Nanobody mutations against amicyanin

The surface that this nanobody covered on amicyanin, a copper-binding electron carrier from Paracoccaceae, was made largely of loops, with methionines, prolines and a valine among charged residues. All structures and effects on binding described here came from computation, with no experimental measurement.

Target: MISAKTLRPAIAAIALFAIGATGAWAQDKITVTSEKPVAAADVPADAVVVGIEKMKYLTPEVTIKAGETVYWVNGEVMPHNVAFKKGIVGEDAFRGEMMTKDQAYAITFNEAGSYDYFCTPHPFMRGKVIVE

Starting nanobody: QVQLVESGGGLVQAGGSLRLSCAASGRTDDIEYAGWFRQAPGKEREFVAVVNLRDGRADYAHSVKGRFTISRDNAKNTVYLQMNSLKPEDTAVYYCAVFVRVSSSQYEAYWGQGTQVTVSS

Co-folded model of the target and the binder:
């Protein structure tokens, strides 16, 4: 019996395996669900939060699991963002939208790794997300 | 202790340009950052641009990057927003803000009264 049944398994396994998985995971180590910041009051009560005050990220190193989300919450009048140099979360640099006072920005981290970040107008402000 | 006066707003057709000015007066010695913000009808005030007045480093909202340029003339205590390739969604009241250092790592904001920008399609 050399019918169509033997052709299915060999060809389908090769084609299905090679195309979809490789392209998808190579592009983004993070997900941003809202391009614009949200109100700090809308941050979930059990969220991982990094406060921003006095020109600092108040938790300069935070550890999370892959698939978890970090919320940065700006408590001061100076606008701040979260930015990654090229090669950190993708090939290109990533520059998050600026948070004004009492706004929050959320980033979900999809891959284990160490993610150094900074504030674009204040590059001496630095932090790190460790994803396990 | 800082007064800000915005000017340069108005009505313009899509694709056009406007230049906003923000003149600061009063106690200006400790102004270290300046910025532009906007508020469209029915929306919250949002960030547009910021500049470090010491080194000229600037950043922009994603929606305006490449079209808007913030600049300053420190001798005149004036900050500008050059707005090119204007779109109807840029319609808003534009506010200037300056950020005055009040301690080693803390700032206070002073706001202008705003200038209307209307972009017709």
């Amino acid at each position: 019996m050399i019918s169509a049944k033997t052709l299915r398994p060999a060809i389908a396994a090769i084609a299905l395996f090679a195309i979809g998985a490789t392209g998808a995971w190579a592009q983004d180590k993070i997900t941003v669900t809202s391009e614009k910041p949200v109100a700090a009051a809308d941050v979930p009560a059990d969220a991982v939060v990094v406060g921003i005050e006095k020109m600092k990220y108040l938790t300069p190193e935070v550890t999370i699991k892959a698939g978890e989300t970090v919320y940065w919450v700006n408590g001061e009048v100076m606008p701040h963002n979260v930015a990654f140099k090229k090669g950190i979360v993708g090939e290109d640099a990533f520059r998050g939208e600026m948070m004004t006072k009492d706004q929050a920005y959320a980033i979900t981290f999809n891959e284990a790794g160490s993610y150094d970040y900074f504030c674009t107008p204040h590059p001496f402000m630095r932090g790190k997300v460790i994803v396990e | 202790q800082v007064q800000l006066v915005e000017s340069g707003g108005g009505l313009v057709q899509a694709g056009g340009s406007l230049r906003l000015s923000c003149a600061a007066s009063g106690r200006t010695d400790d102004i270290e950052y300046a910025g532009w913000f906007r508020q469209a009808p029915g929306k919250e005030r949002e960030f547009v641009a910021v500049v470090n007045l010491r080194d000229g480093r600037a950043d922009y909202a994603h929606s305006v990057k490449g079209r808007f340029t913030i600049s300053r003339d420190n001798a005149k205590n004036t900050v500008y927003l050059q707005m090119n390739s204007l779109k109807p969604e840029d319609t808003a009241v534009y506010y200037c803000a300056v950020f005055v250092r009040v301690s080693s790592s803390q700032y206070e904001a002073y706001w202008g009264q705003g200038t209307q920008v209307t972009v017709s399609s």

Numbering ran sequentially along each chain, without an antibody scheme. Every mutation was in the binder, and each trial was compared with the template, the best design up to that point.

1. The first mutation, p.Ser105Tyr, replaced a CDR3 serine that lay against target Lys54. Introducing it was predicted to lower binding sharply. No reliable pose emerged, possibly because a large aromatic ring fitted poorly beside the lysine.

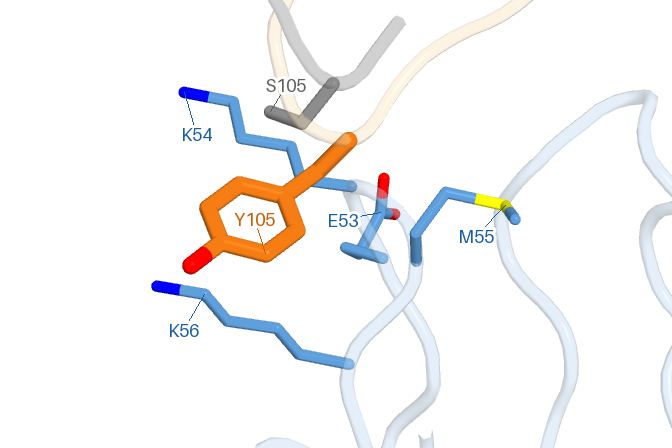
Mutation p.Ser105Tyr near target Lys54 and Met55, with the old side chain gray, the new one orange and target residues blue. These views use one predicted model apiece and draw its polar contacts as dashes; some don't hold up in repeat predictions, and the text doesn't count them.

2. In CDR2, p.Arg57Ser shortened a residue that rested on target Pro121 and Pro123. The variant showed a predicted loss of affinity and could not be placed confidently. Serine was probably too short to cover the proline rings as arginine had.

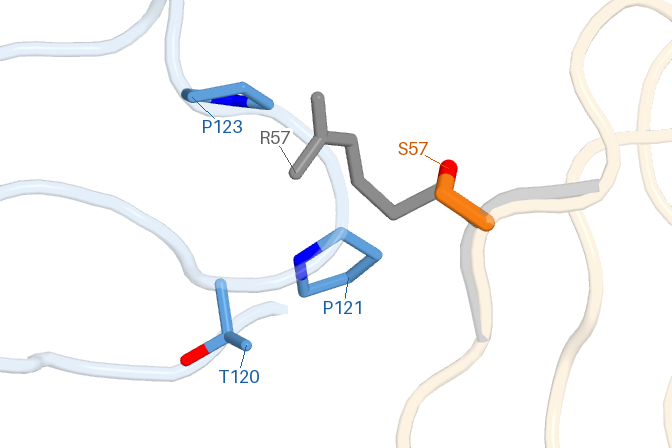
Mutation p.Arg57Ser with target Thr120, Pro121 and Pro123.

3. Binder Gln106 in CDR3 also contacted target Lys54. The p.Gln106Tyr substitution greatly reduced predicted affinity. Its pose was uncertain, but a flexible amide may have suited the charged lysine better than a rigid ring.

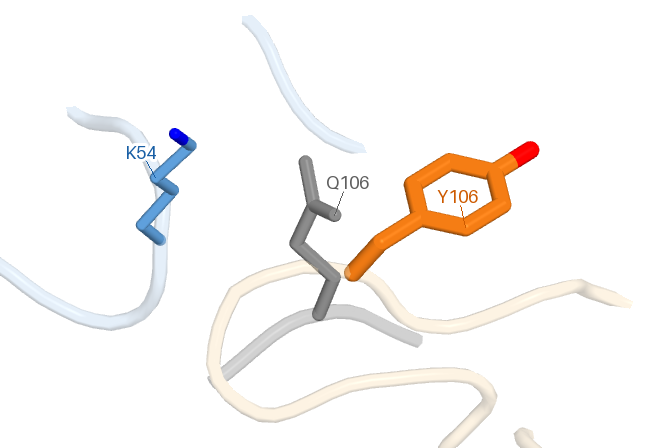
Mutation p.Gln106Tyr beside target Lys54.

4. Mutation p.Phe99Trp enlarged the CDR3 ring that sat on target Val77, Met78 and Pro79. Predicted binding went down steeply, with no dependable pose. Tryptophan kept the aromatic character, so the likely problem was fitting its larger ring against this hydrophobic stretch.

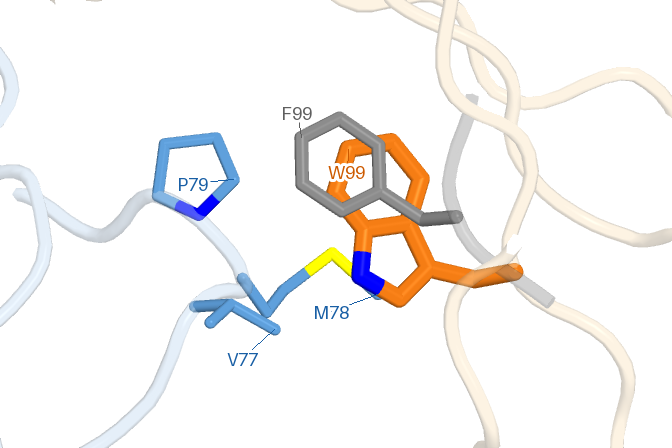
Mutation p.Phe99Trp with target Val77, Met78 and Pro79.

5. Mutation p.Asp59Gly removed a CDR2 side chain that formed a salt bridge with target Arg95 and touched Thr120. It likely left complex formation about unchanged, and the template was kept. Glycine only grazed target Pro121, and the bridge from binder Glu46 to target Lys36 also disappeared. These bridges may have contributed little, as often happens when water competes for charged groups.

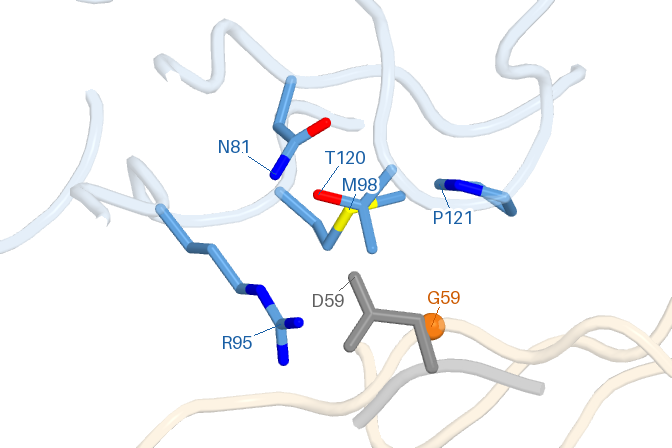
Mutation p.Asp59Gly with target Arg95, Thr120 and Pro121.

6. Mutation p.Ser105Ile put a branched hydrocarbon where serine met target Lys54. Introducing it lowered predicted binding greatly and left the pose unresolved. Together with the tyrosine result, this suggested that the site disliked bulky or greasy side chains.

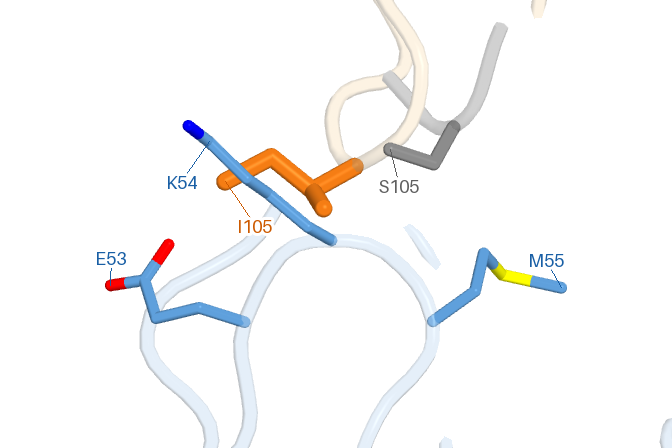
Mutation p.Ser105Ile with target Glu53, Lys54 and Met55.

7. Mutation p.Tyr107Ser removed a CDR3 ring that lay against target Met55 and Met78. This variant lost predicted affinity and had no trustworthy pose. Methionines pack well against aromatic faces, which serine presumably could not replace.

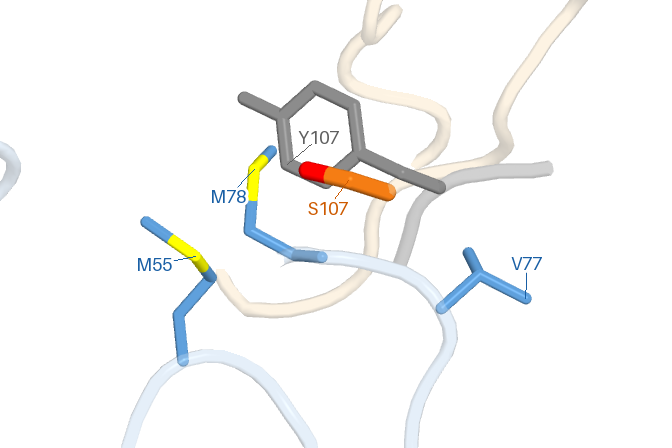
Mutation p.Tyr107Ser with target Met55, Val77 and Met78.

8. This trial combined p.Tyr33Asp, in CDR1, with p.Phe99Asn. The tyrosine had contacted target Met78 and His122, and the phenylalanine Val77, Met78 and Pro79. The paired substitutions reduced predicted affinity severely, and no clear pose was found. Replacing two rings with small polar groups probably uncovered the patch around Met78, though their separate effects were unknown.

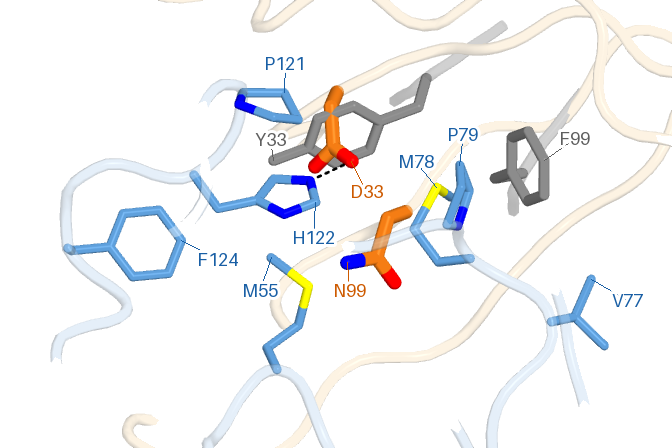
Mutations p.Tyr33Asp and p.Phe99Asn with target Val77, Met78, Pro79 and His122.

9. Mutation p.Ser105Asn placed an amide where serine touched target Lys54. Predicted binding went up, and the variant became the template. Asn105 kept the Lys54 contact and also reached target Met55. It apparently offered extra reach while staying compact and polar, a combination that tyrosine and isoleucine lacked.

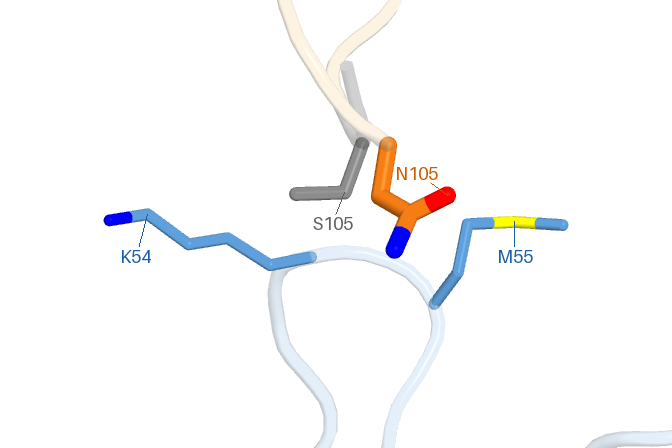
Mutation p.Ser105Asn with target Lys54 and Met55.

10. Mutation p.Phe99Arg brought a positive charge to the position covering target Val77, Met78 and Pro79. The prediction was that it strongly disfavored complex formation. No firm pose resulted, plausibly because these nonpolar residues could not compensate for burying a charge.

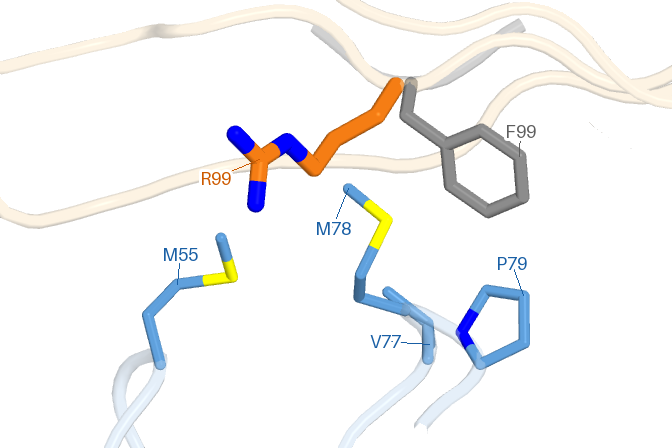
Mutation p.Phe99Arg with target Met55, Val77, Met78 and Pro79.

11. Mutations p.Tyr33Trp and p.Glu108Tyr came together. Tyr33 had rested on target Met78 and His122, while Glu108 in CDR3 only brushed Val77. Introducing the pair raised predicted binding, and both were carried forward. Trp33 added target Pro121 to its contacts, whereas Tyr108 stayed marginal. Binder Asp59 traded packing for a hydrogen bond with target Thr120, Val50 loosened from target Pro121, and Tyr60 lost a backbone hydrogen bond to target Arg95. With so many shifts, neither mutation could be credited alone.

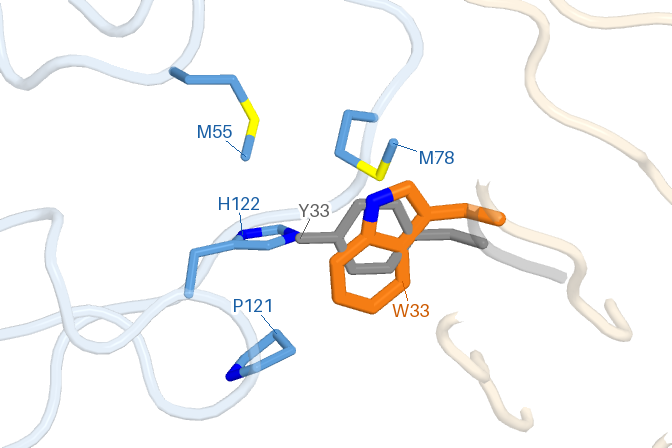
Mutation p.Tyr33Trp with target Met78, Pro121 and His122.

12. This trial paired p.Phe99Trp, at the contact with target Val77, Met78 and Pro79, with p.Asn105Ser, beside target Lys54 and Met55. The variant showed a large predicted loss of affinity and no settled pose. Both mutations probably contributed, since trial 4 had disfavored Trp99 and trial 9 had favored asparagine over serine.

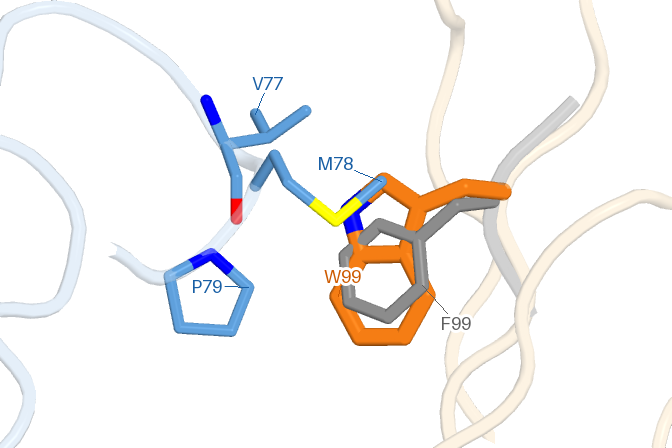
Mutation p.Phe99Trp with target Val77, Met78 and Pro79.

13. In CDR2, p.Val50Leu lengthened a residue that by then scarcely reached target Pro121. The substitution greatly enhanced predicted affinity and entered the template. Leu50 packed against both target Pro79 and Pro121, although binder Asp59 lost its hydrogen bond to target Thr120. The extra carbon probably let it fill a nonpolar gap between the prolines.

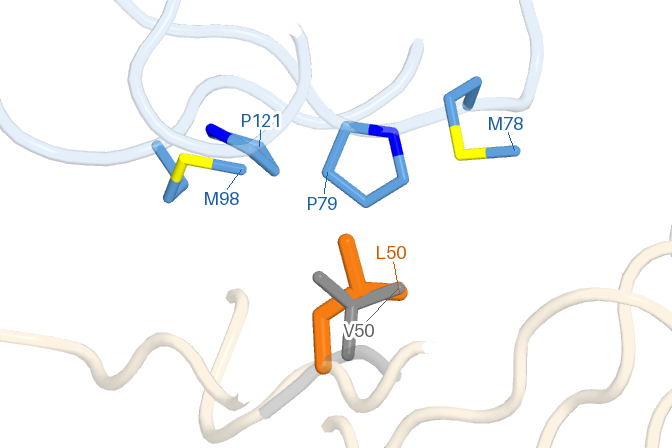
Mutation p.Val50Leu with target Pro79, Met98 and Pro121.

14. Mutations p.Tyr107Glu and p.Tyr108Leu replaced adjacent CDR3 rings, the first lying on target Met55 and Met78, the second just skimming Val77. Predicted binding fell a long way. Glu107 only grazed target Val77 and Met78, Leu108 remained peripheral, and binder Gln106 lost target Lys54. Losing the ring at 107 was a plausible cause, consistent with trial 7, but this pair did not isolate it.

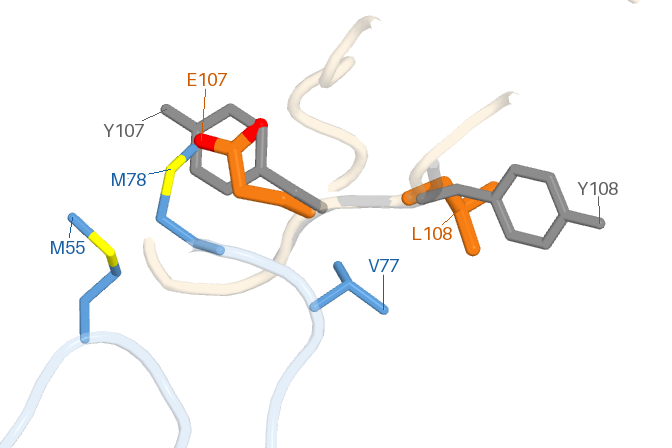
Mutations p.Tyr107Glu and p.Tyr108Leu with target Met55, Val77 and Met78.

15. Mutation p.Trp33Tyr restored the original CDR1 residue where tryptophan touched target Met78, Pro121 and His122. It likely left complex formation essentially unaffected, so the template kept Trp33. Tyrosine held Met78 and His122 but missed Pro121. Either ring seemed sufficient, at least with binder Leu50 covering that proline.

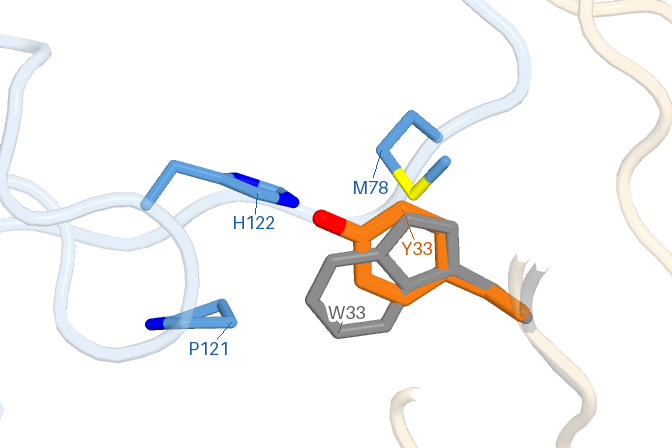
Mutation p.Trp33Tyr with target Met78, Pro121 and His122.

16. This trial joined p.Asp30Gly, at a CDR1 position without steady target contact, to p.Leu50Val, at the contact with target Pro79 and Pro121. Introducing both lowered predicted binding markedly. Gly30 made no lasting contact either, Val50 only brushed Pro121, and binder His62 stopped packing against target Arg95. Trial 13 pointed to the shorter side chain at 50 as the main cause, though a glycine effect on the loop remained possible.

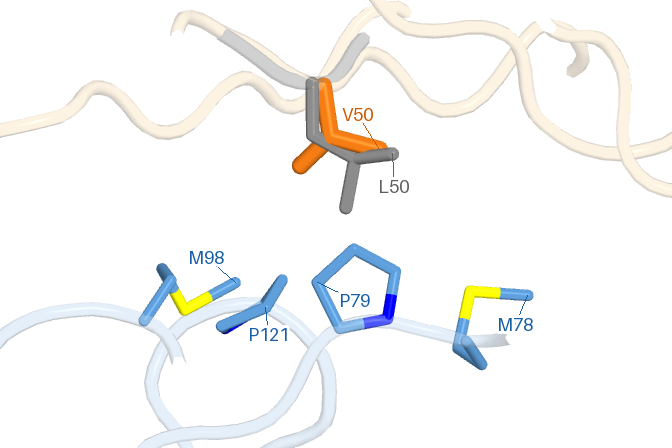
Mutation p.Leu50Val with target Pro79, Met98 and Pro121.

17. Mutations p.Asp59Met and p.Phe99Leu were made together. Asp59 had bridged to target Arg95 and touched Pro121, while Phe99 covered target Val77, Met78 and Pro79. The variant suffered a large predicted affinity loss, with no credible pose. Loss of the phenyl ring was the likelier cause, given the earlier tolerance of glycine at 59, but methionine might have added problems of its own.

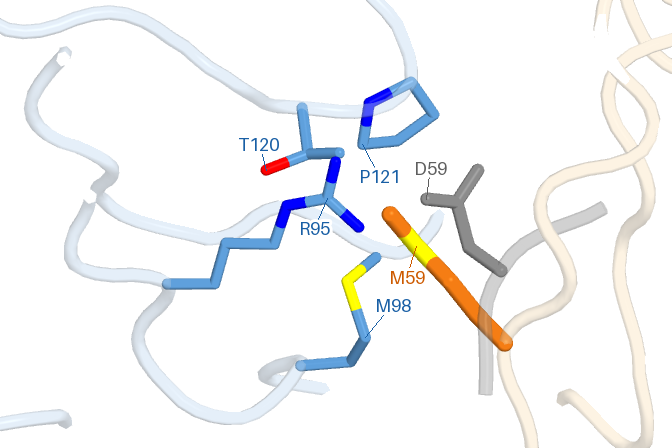
Mutation p.Asp59Met with target Arg95, Thr120 and Pro121.

18. Mutation p.Phe99Asp set a short acidic group at the contact with target Val77, Met78 and Pro79. The substitution reduced predicted affinity drastically and left the pose undetermined. Aspartate presumably lost the ring's packing and was also costly to strip of water.

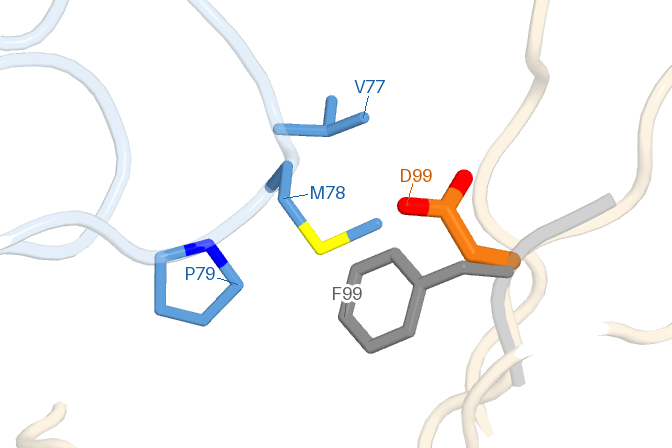
Mutation p.Phe99Asp with target Val77, Met78 and Pro79.

The best design was the template from trial 13, carrying p.Tyr33Trp, p.Val50Leu, p.Ser105Asn and p.Glu108Tyr. It was predicted to bind far better than the start, with a confidently modelled interface.

Final nanobody: QVQLVESGGGLVQAGGSLRLSCAASGRTDDIEWAGWFRQAPGKEREFVALVNLRDGRADYAHSVKGRFTISRDNAKNTVYLQMNSLKPEDTAVYYCAVFVRVSSNQYYAYWGQGTQVTVSS

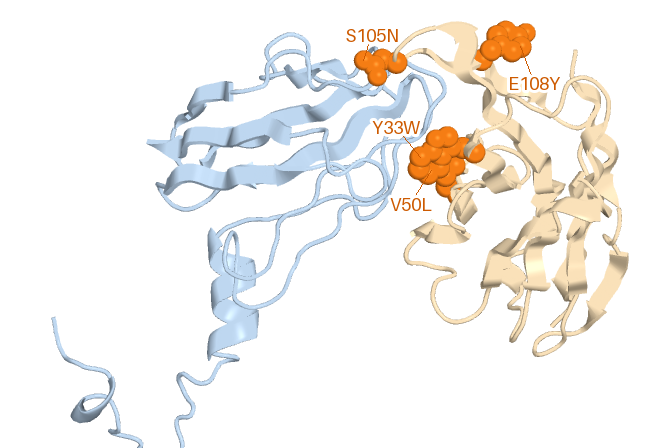
The whole final complex, with the target pale blue, the binder pale orange and side chains differing from the start as orange spheres.

The predictions favored close, nonpolar coverage of target Met55, Val77, Met78, Pro79 and Pro121. On the binder, that meant phenylalanine at 99, leucine at 50, tyrosine at 107, and tyrosine or tryptophan at 33. Beside target Lys54 they favored polar amides, Asn105 and Gln106, and near the target prolines they preferred the long Arg57 to serine.

Binder framework residues completed the modelled interface but were never varied. Phe37 and Phe47 met target Pro79 and, respectively, Thr100 and Met98, while His62 hydrogen-bonded to target Arg95 and Glu97. The salt bridges from binder Asp59 and Glu46 appeared dispensable in the one trial that isolated a change at 59.

The predictions argued against tyrosine at 105 or 106, isoleucine at 105, shortening Leu50 to valine, and giving up the ring at 107. Above all, they favored leaving Phe99 alone, since every variant that replaced it fared far worse.